# Editing a minibinder against Buchnera FabZ

A phenylalanine projects from a helix of the target, a 3-hydroxyacyl-ACP dehydratase of the FabZ family from Buchnera aphidicola. In the starting design, an 87-residue minibinder surrounded that ring with leucines and alanines, while its fourth strand paired with a target strand through backbone hydrogen bonds. All structures and outcomes here were computed rather than measured.

Target sequence: MIFFFFGHFPKKYIFPGVLIVESIAQSSGFLLMYSKKNTAFSNKICGLTGIYKTSFINPVYPGDQMIVESYFKKELSGIYVFSGIVMVKKKIVCRSTISLALL

Starting binder: NFFFFFLLFRIAQAIPLGIDKDEIAEEVREAQEGVLGPIRNVTLDLNEDEEELELILTITTEDGRQVIITASANKKGKARVEVEFKN

Predicted starting complex, target first:
Amino acid sequence: MIFFFFGHFPKKYIFPGVLIVESIAQSSGFLLMYSKKNTAFSNKICGLTGIYKTSFINPVYPGDQMIVESYFKKELSGIYVFSGIVMVKKKIVCRSTISLALL
Amino acid sequence: NFFFFFLLFRIAQAIPLGIDKDEIAEEVREAQEGVLGPIRNVTLDLNEDEEELELILTITTEDGRQVIITASANKKGKARVEVEFKN
């Protein structure tokens, strides 16, 4: 869900941290489903199952261009763990570790 | 669950199933109109080789706003997503 980027924020508010983590989760889900293409998991949906070591380092404002990077870390019993960073203007704004499951 | 990823993981899921890009674009429109308001156009450009999937998704609203999402994922376990907003 990316609606908070699309003109609903006044310029003087900051972008909510939960949606910054959502961008990491979407990037990680993209990576996960690419890795699972042509497998029995290709019809499943991806759910966020955990948010762990997360830091919001700098604010994000409406109109900022976010660059999100996700890295697969490990799988345990159908739980897939990713680390992610979000950058704006070459500054890190968020670091997070999240987990996803295929349902 | 209200926090399921719909957009990017759904696109990555649909490509290997041979789903037409226009069908994917229509699904994106339907999913995002509740969030963005009326959508004029959705385009999806895809490039895949043996090591990497790349896409460019462009959403243009009826009032002229644009969201441009550029994404890649590779088999070394890395994804990168850039999101740009234009008025």

Each round applied edits to the best binder so far, called the template.

Round 1. Leu8→Glu + Ala79→Glu changed a first-helix leucine resting on target Gln26 and a fourth-strand alanine that touched target Leu31 and paired with the backbone of target Ser70. Under this variant, interaction was predicted to be strongly disfavoured, and the starting design stayed. No reliable pose emerged. Burying charge probably cost too much, though either edit could be responsible.

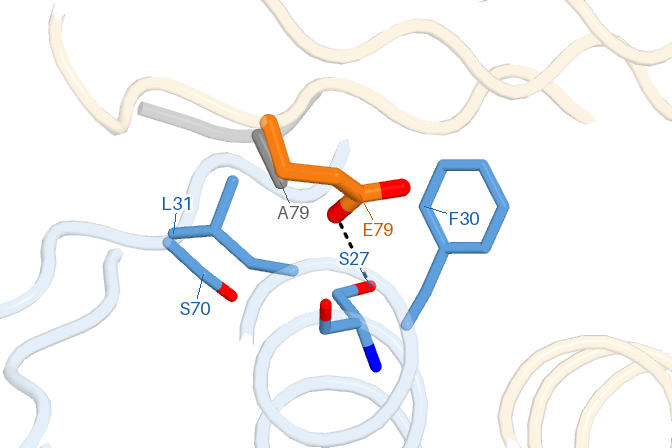
Ala79→Glu near target Ser27, Phe30, Leu31 and Ser70, with the old side chain gray, the new one orange and target residues blue. Each close-up shows one of several predicted models, with close polar atoms joined by dashes; the text follows the consensus of the predictions, so the two can differ.

Round 2. Leu8→Gln + Asn74→Val replaced the leucine on target Gln26 and a third-strand asparagine that grazed target Leu31 and Tyr34. In predicted binding, the template held a large advantage. The valine still only grazed those residues, while the glutamine found no stable contact, which suggests that losing the leucine's packing mattered.

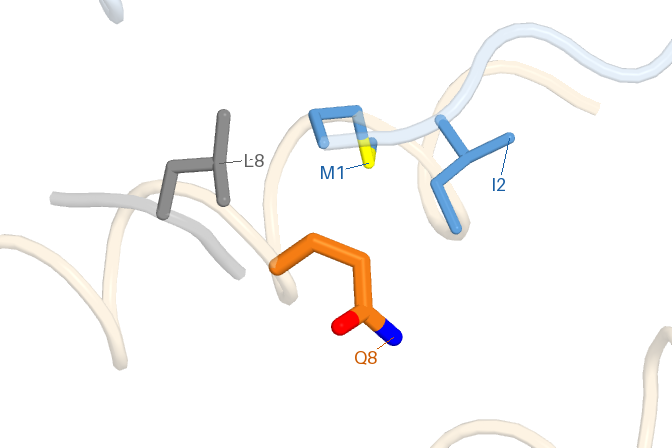
Leu8→Gln near target Met1 and Ile2, with the old binder laid onto the new pose.

Round 3. Leu53→Met + Val67→Phe altered a second-strand leucine lying against target Phe30 and Tyr34, and a third-strand valine with no regular target partner. In the model, the variant engaged the target about as strongly as the template did, and it was not adopted. Methionine reached both rings, apparently an adequate hydrophobic substitute, and the new phenylalanine stayed unengaged.

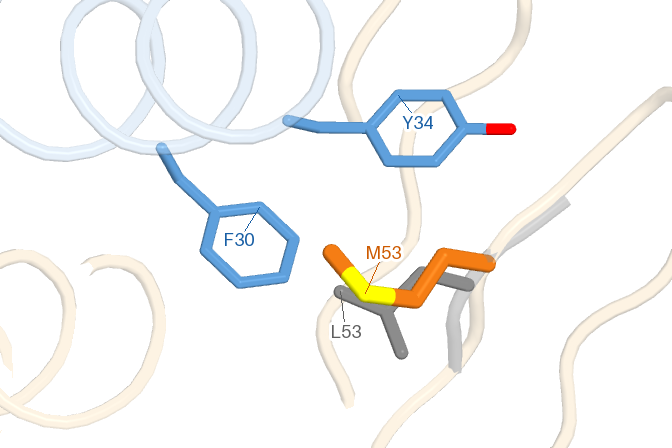
Leu53→Met beside target Phe30 and Tyr34.

Round 4. Val35→Met + Glu48→Ile changed a second-helix valine outside the interface and a first-strand glutamate salt-bridged to target Lys37. Carrying both, the binder formed a predicted interaction that roughly matched the template's, so the template stayed. The methionine brushed target Phe4, and the isoleucine lay against target Tyr34 and Lys37. Binder Asp49 gained a backbone hydrogen bond to that tyrosine as binder Lys75 left it. The new contacts may have offset the lost salt bridge.

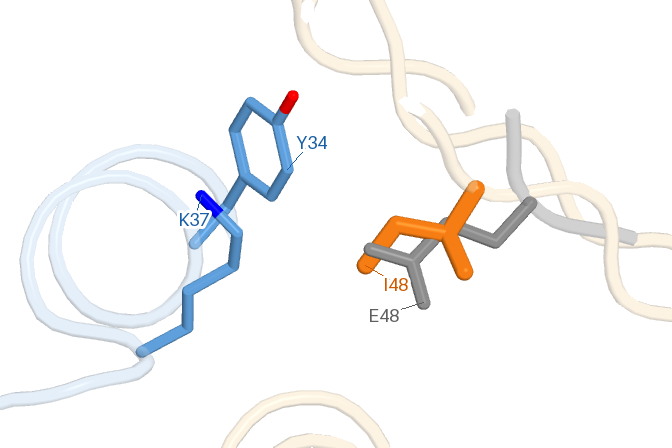
Edit Glu48→Ile with target Tyr34 and Lys37.

Round 5. Phe4→Met + Leu36→Lys + Asn74→Phe involved two helical residues without lasting target contacts and the asparagine skimming target Leu31 and Tyr34. Interaction was predicted to be disfavoured, and the edits were dropped. The contacts were essentially unchanged and do not explain why.

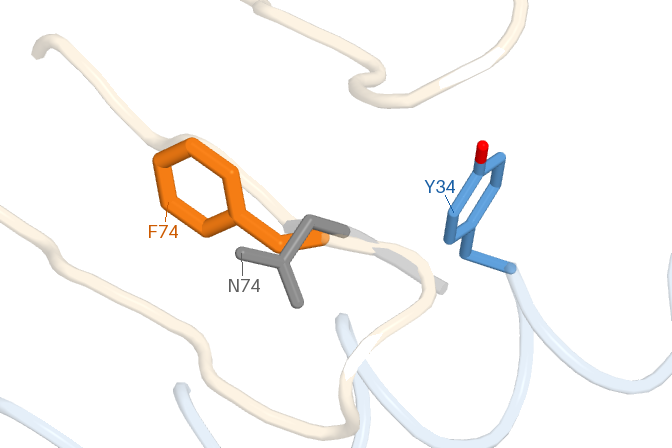
Asn74→Phe beside target Tyr34.

Round 6. Gln13→Ile + Glu50→Phe + Arg80→Gln replaced a first-helix glutamine on target Met33, a loop glutamate grazing target Tyr34, and a fourth-strand arginine that lay across target Ile67 and Glu69, forming a salt bridge with the latter. The computed binding advantage went to the template. The isoleucine touched target Ile45 instead, the phenylalanine found no partner, and the new glutamine kept the arginine's packing without its salt bridge. Losing that charge pair plausibly contributed.

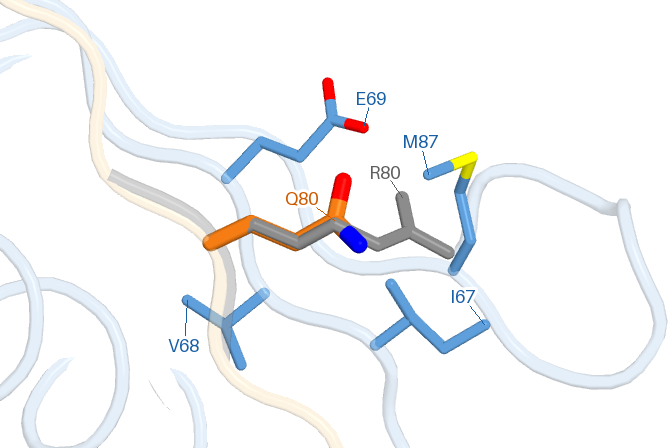
Arg80→Gln with target Ile67, Val68, Glu69 and Met87.

Round 7. Glu48→Gln + Ala73→Gly neutralized the partner of target Lys37 and trimmed a third-strand alanine nestled among target Phe30, Leu31 and Tyr34. The variant was predicted to engage less strongly than the template did. Glutamine still hydrogen-bonded to the lysine, but glycine hardly reached the hydrophobic patch, and binder Lys75 came off target Tyr34. Since round 4 had tolerated losing both the salt bridge and that Lys75 contact, the missing methyl group is the likelier cause.

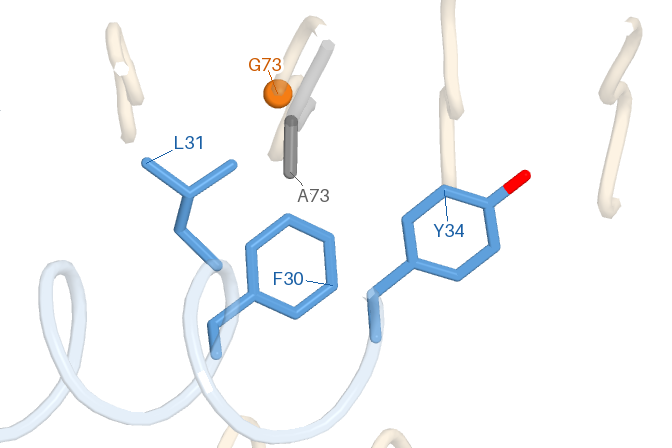
Ala73→Gly among target Phe30, Leu31 and Tyr34.

Round 8. Leu8→Ile + Glu52→Phe + Ala73→Arg changed the leucine on target Gln26, a second-strand glutamate whose backbone bonded to target Tyr34, and the same nestled alanine. With these edits, the modelled interaction was weaker than the template's. The pose shifted: isoleucine met target Phe30, the new phenylalanine lost contact, and arginine lay on target Phe30 and Leu31 while bonding to the Tyr34 backbone. The salt bridge to target Lys37 also broke. Arginine's bulk may have displaced the binder.

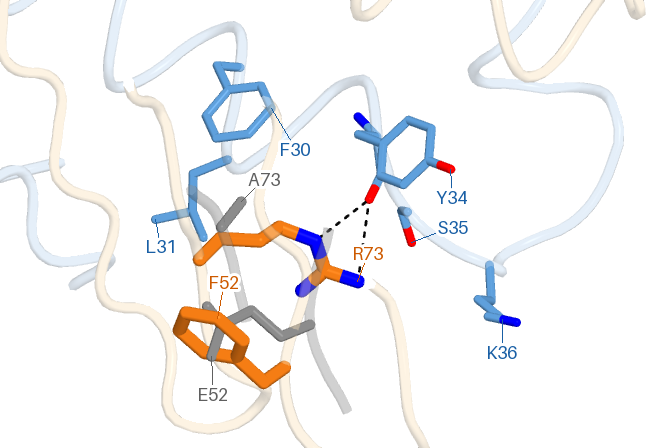
Ala73→Arg + Glu52→Phe near target Phe30, Leu31, Tyr34, Ser35 and Lys36.

Round 9. Leu8→Phe + Ile69→Val + Asn74→Val enlarged the leucine on target Gln26 and altered two third-strand residues with little or no target contact. Under this variant, computed interaction was disfavoured. The new ring spread over target Gln26, Ser27 and Phe30, and binder Glu48 and Asp49 picked up target Tyr34. These added contacts leave the decline unexplained, a reminder that touching more need not mean fitting better.

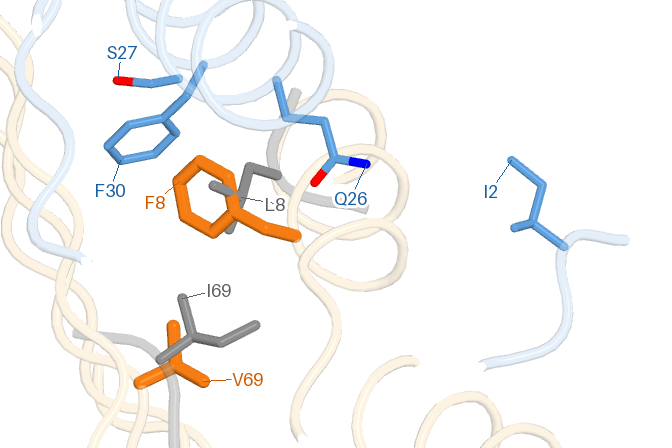
Leu8→Phe + Ile69→Val with target Ile2, Gln26, Ser27 and Phe30.

Round 10. Val67→Ile + Val81→Glu changed an unengaged valine and a fourth-strand valine that touched target Ser27 and paired with target Val68. Predicted binding was about a tie, and the template was retained. Isoleucine reached target Phe3, while glutamate kept the backbone pairing and hydrogen-bonded to target Gln26. Other packing appeared, but binder Arg80 no longer lay against the target strand, so gains and losses perhaps cancelled.

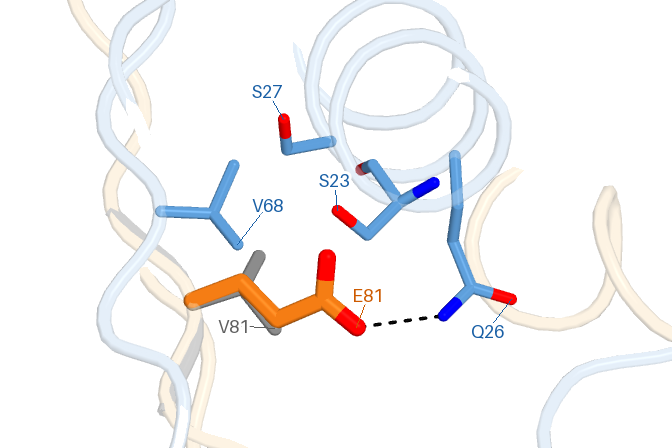
Val81→Glu near target Ser23, Gln26, Ser27 and Val68.

Round 11. Gln13→Tyr + Val35→Trp + Ala79→Tyr put aromatic rings in place of the glutamine on target Met33, a valine outside the interface and the alanine on target Leu31. The variant was predicted to engage far less strongly than the template did. The binder could not be placed with confidence. One possibility is that tyrosine was too large to fit between the paired strands and the target helix.

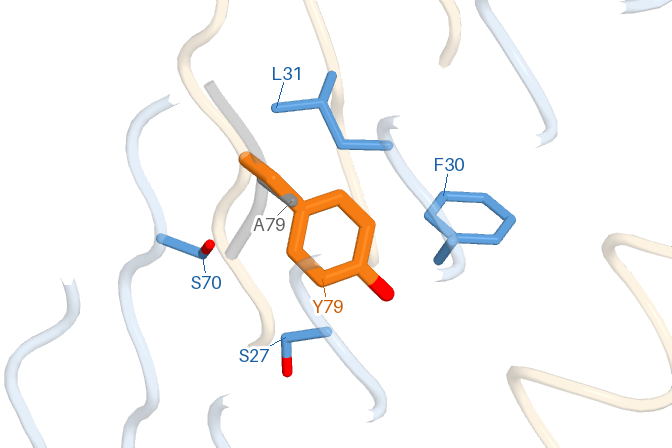
Ala79→Tyr beside target Ser27, Phe30, Leu31 and Ser70.

Round 12. Leu8→Met + Lys75→Gly + Ala79→Leu replaced residues resting on target Gln26, Tyr34 and Leu31, respectively. Carrying them, the binder formed a much weaker predicted interaction than the template. Methionine moved to target Phe30, and the loop glycine lost contact. The new leucine kept the strand pairing and touched target Ser27, Phe30 and Leu31, but binder Leu55 and Ala73 lost their hold on that patch. The larger side chain may have propped the sheet away from the target.

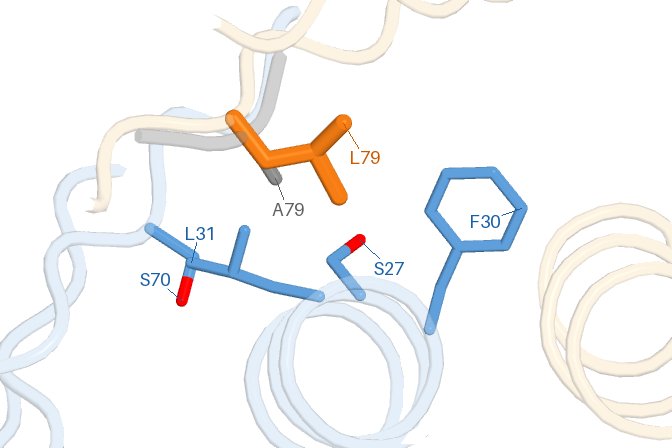
Ala79→Leu with target Ser27, Phe30, Leu31 and Ser70.

Round 13. Phe9→Thr + Pro16→Val changed two first-helix residues, a phenylalanine skimming target Ile45 and Cys46 and a proline just reaching target Lys37. Interaction was predicted to be strongly favoured, and this variant became the template. Threonine settled against target Gly29 and Cys46, hydrogen-bonding to target Gln26 and to the backbone at Gln26 and Phe30. Valine rested on target Lys37. A small polar side chain probably suited the close approach that the target's glycine allows, and removing proline may have steadied the binder's helix. Neither edit was tested alone.

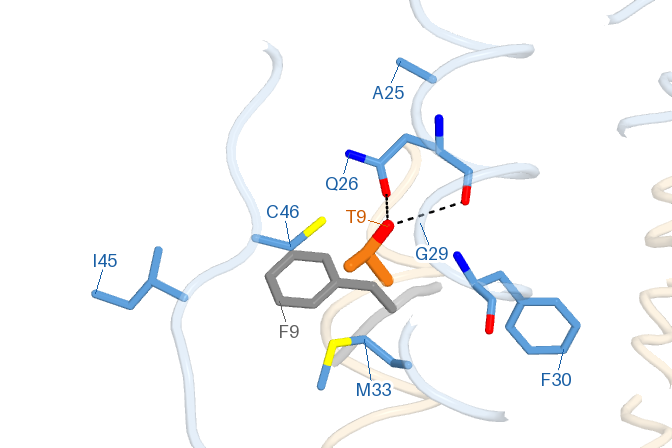
Phe9→Thr among target Gln26, Gly29, Phe30, Ile45 and Cys46.

Round 14. Ala12→Gly + Glu52→Ser + Phe85→Glu changed a first-helix alanine on target Phe30, a glutamate now only grazing target Tyr34, and a fourth-strand phenylalanine on target Gly63. The predicted binding advantage went to the variant, and all three edits were carried forward. Serine restored a backbone hydrogen bond to target Tyr34, glycine only brushed target Phe30 and Met33, and the new glutamate had no stable partner. The restored bond or reduced crowding might explain the gain, but credit cannot be assigned.

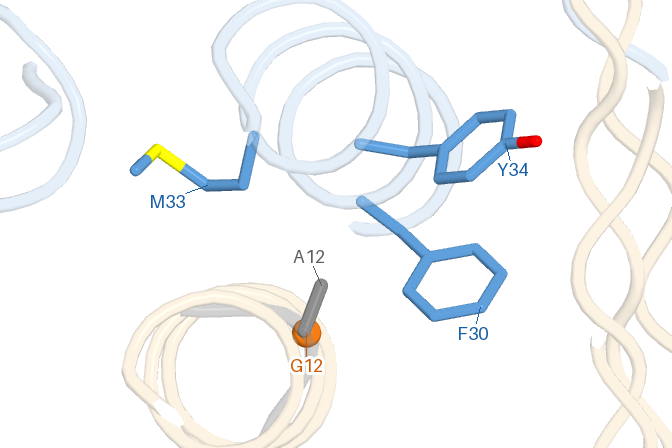
Ala12→Gly near target Phe30, Met33 and Tyr34.

Round 15. Phe4→Ile + Leu8→Lys + Ala73→Ser altered an unengaged phenylalanine, the leucine now lying on target Gln26 and Phe30, and the alanine among target Phe30, Leu31 and Tyr34. In the computation, the variant engaged far less strongly than the template did. It had no dependable pose, possibly because a charge and a hydroxyl had been introduced where the target offers largely nonpolar surface.

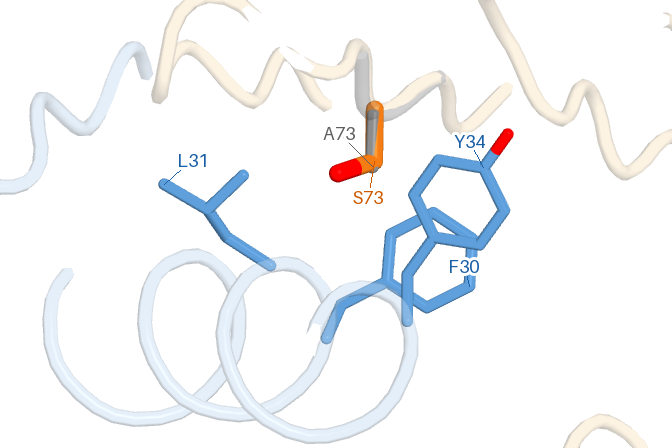
Ala73→Ser beside target Phe30, Leu31 and Tyr34.

Round 16. Thr9→Tyr + Arg65→Lys replaced the threonine held by target Gln26, Gly29 and Cys46, and a third-strand arginine without lasting target contact. With this pair, the predicted interaction was weaker than the template's. Tyrosine kept a backbone hydrogen bond to target Gln26 and touched target Met33 and Cys46, but lost threonine's side-chain hydrogen bonds and its fit against the glycine. As the lysine remained unengaged, the result points to a preference for threonine over a large ring here.

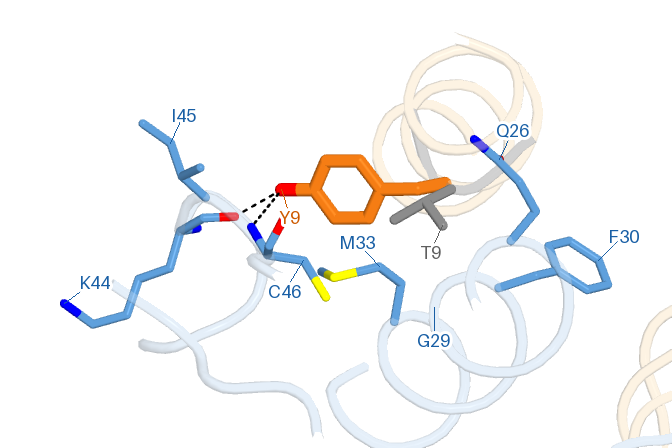
Thr9→Tyr with target Gln26, Gly29, Met33 and Cys46.

Round 17. Phe2→Gln + Leu8→Phe + Leu53→Tyr changed a loop phenylalanine on target Leu19, the leucine on target Gln26 and Phe30, and the leucine on target Phe30 and Tyr34. Interaction was predicted to be heavily disfavoured, and the template stood. Glutamine lost contact, the new phenylalanine touched target Ile2 and Gln26, and tyrosine kept both aromatic partners. Binder Thr9 and Ser52 also lost hydrogen bonding, suggesting that the larger rings disturbed the surrounding fit.

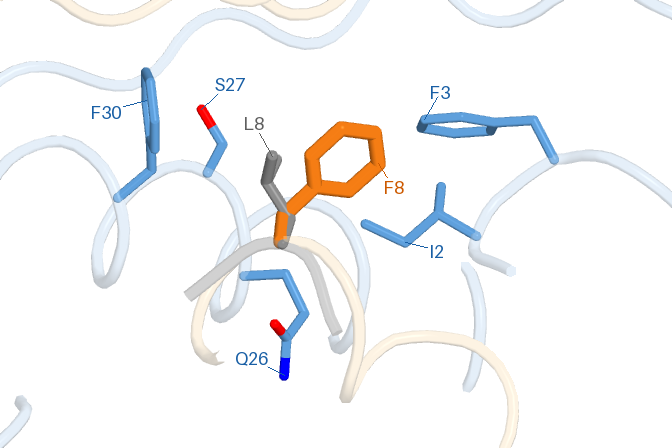
Leu8→Phe near target Ile2, Phe3, Gln26, Ser27 and Phe30.

The best design came from round 14. It carried Phe9→Thr + Ala12→Gly + Pro16→Val + Glu52→Ser + Phe85→Glu and was predicted to bind far better than the starting design.

Final binder: NFFFFFLLTRIGQAIVLGIDKDEIAEEVREAQEGVLGPIRNVTLDLNEDEESLELILTITTEDGRQVIITASANKKGKARVEVEEKN

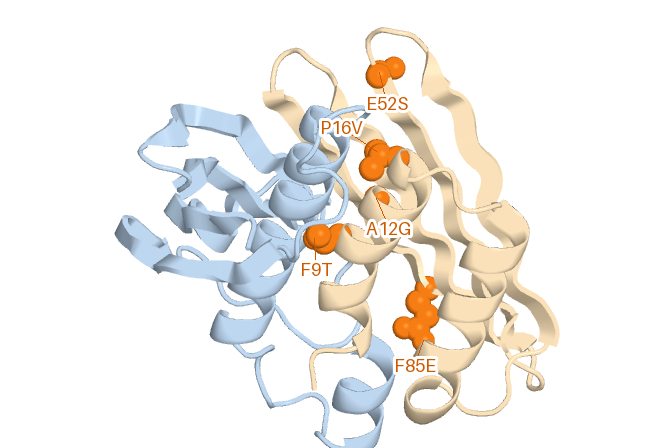
The whole final complex, with the target pale blue, the binder pale orange and side chains that differ from the start as orange spheres.

For this target, the predictions favoured a binder that paired its fourth strand with the target's sheet and fitted closely around the neighbouring helix. Binder Gly77, Ala79 and Val81 supplied the backbone pairing, with Lys78 and Arg80 offering positive charge to target Glu69. Binder Leu8, Leu53, Leu55, Ala71 and Ala73 enclosed target Phe30 with nonpolar side chains. Along the binder's first helix, the favoured combination was a small hydrogen-bonding threonine at position 9, glycine at 12 and valine in place of proline at 16. There was some latitude elsewhere in the binder, with methionine tolerated at 53, isoleucine at 48 and glutamate at 81.

The predictions also favoured keeping binder Leu8, Ala73 and Ala79. Every variant that replaced one of them fared worse, although always alongside other edits, and the same held for binder Gln13 and Asn74, for less evident reasons. What the models argued against most was charge or added bulk at the two alanines, a polar or differently shaped side chain at position 8, and a large ring at position 9.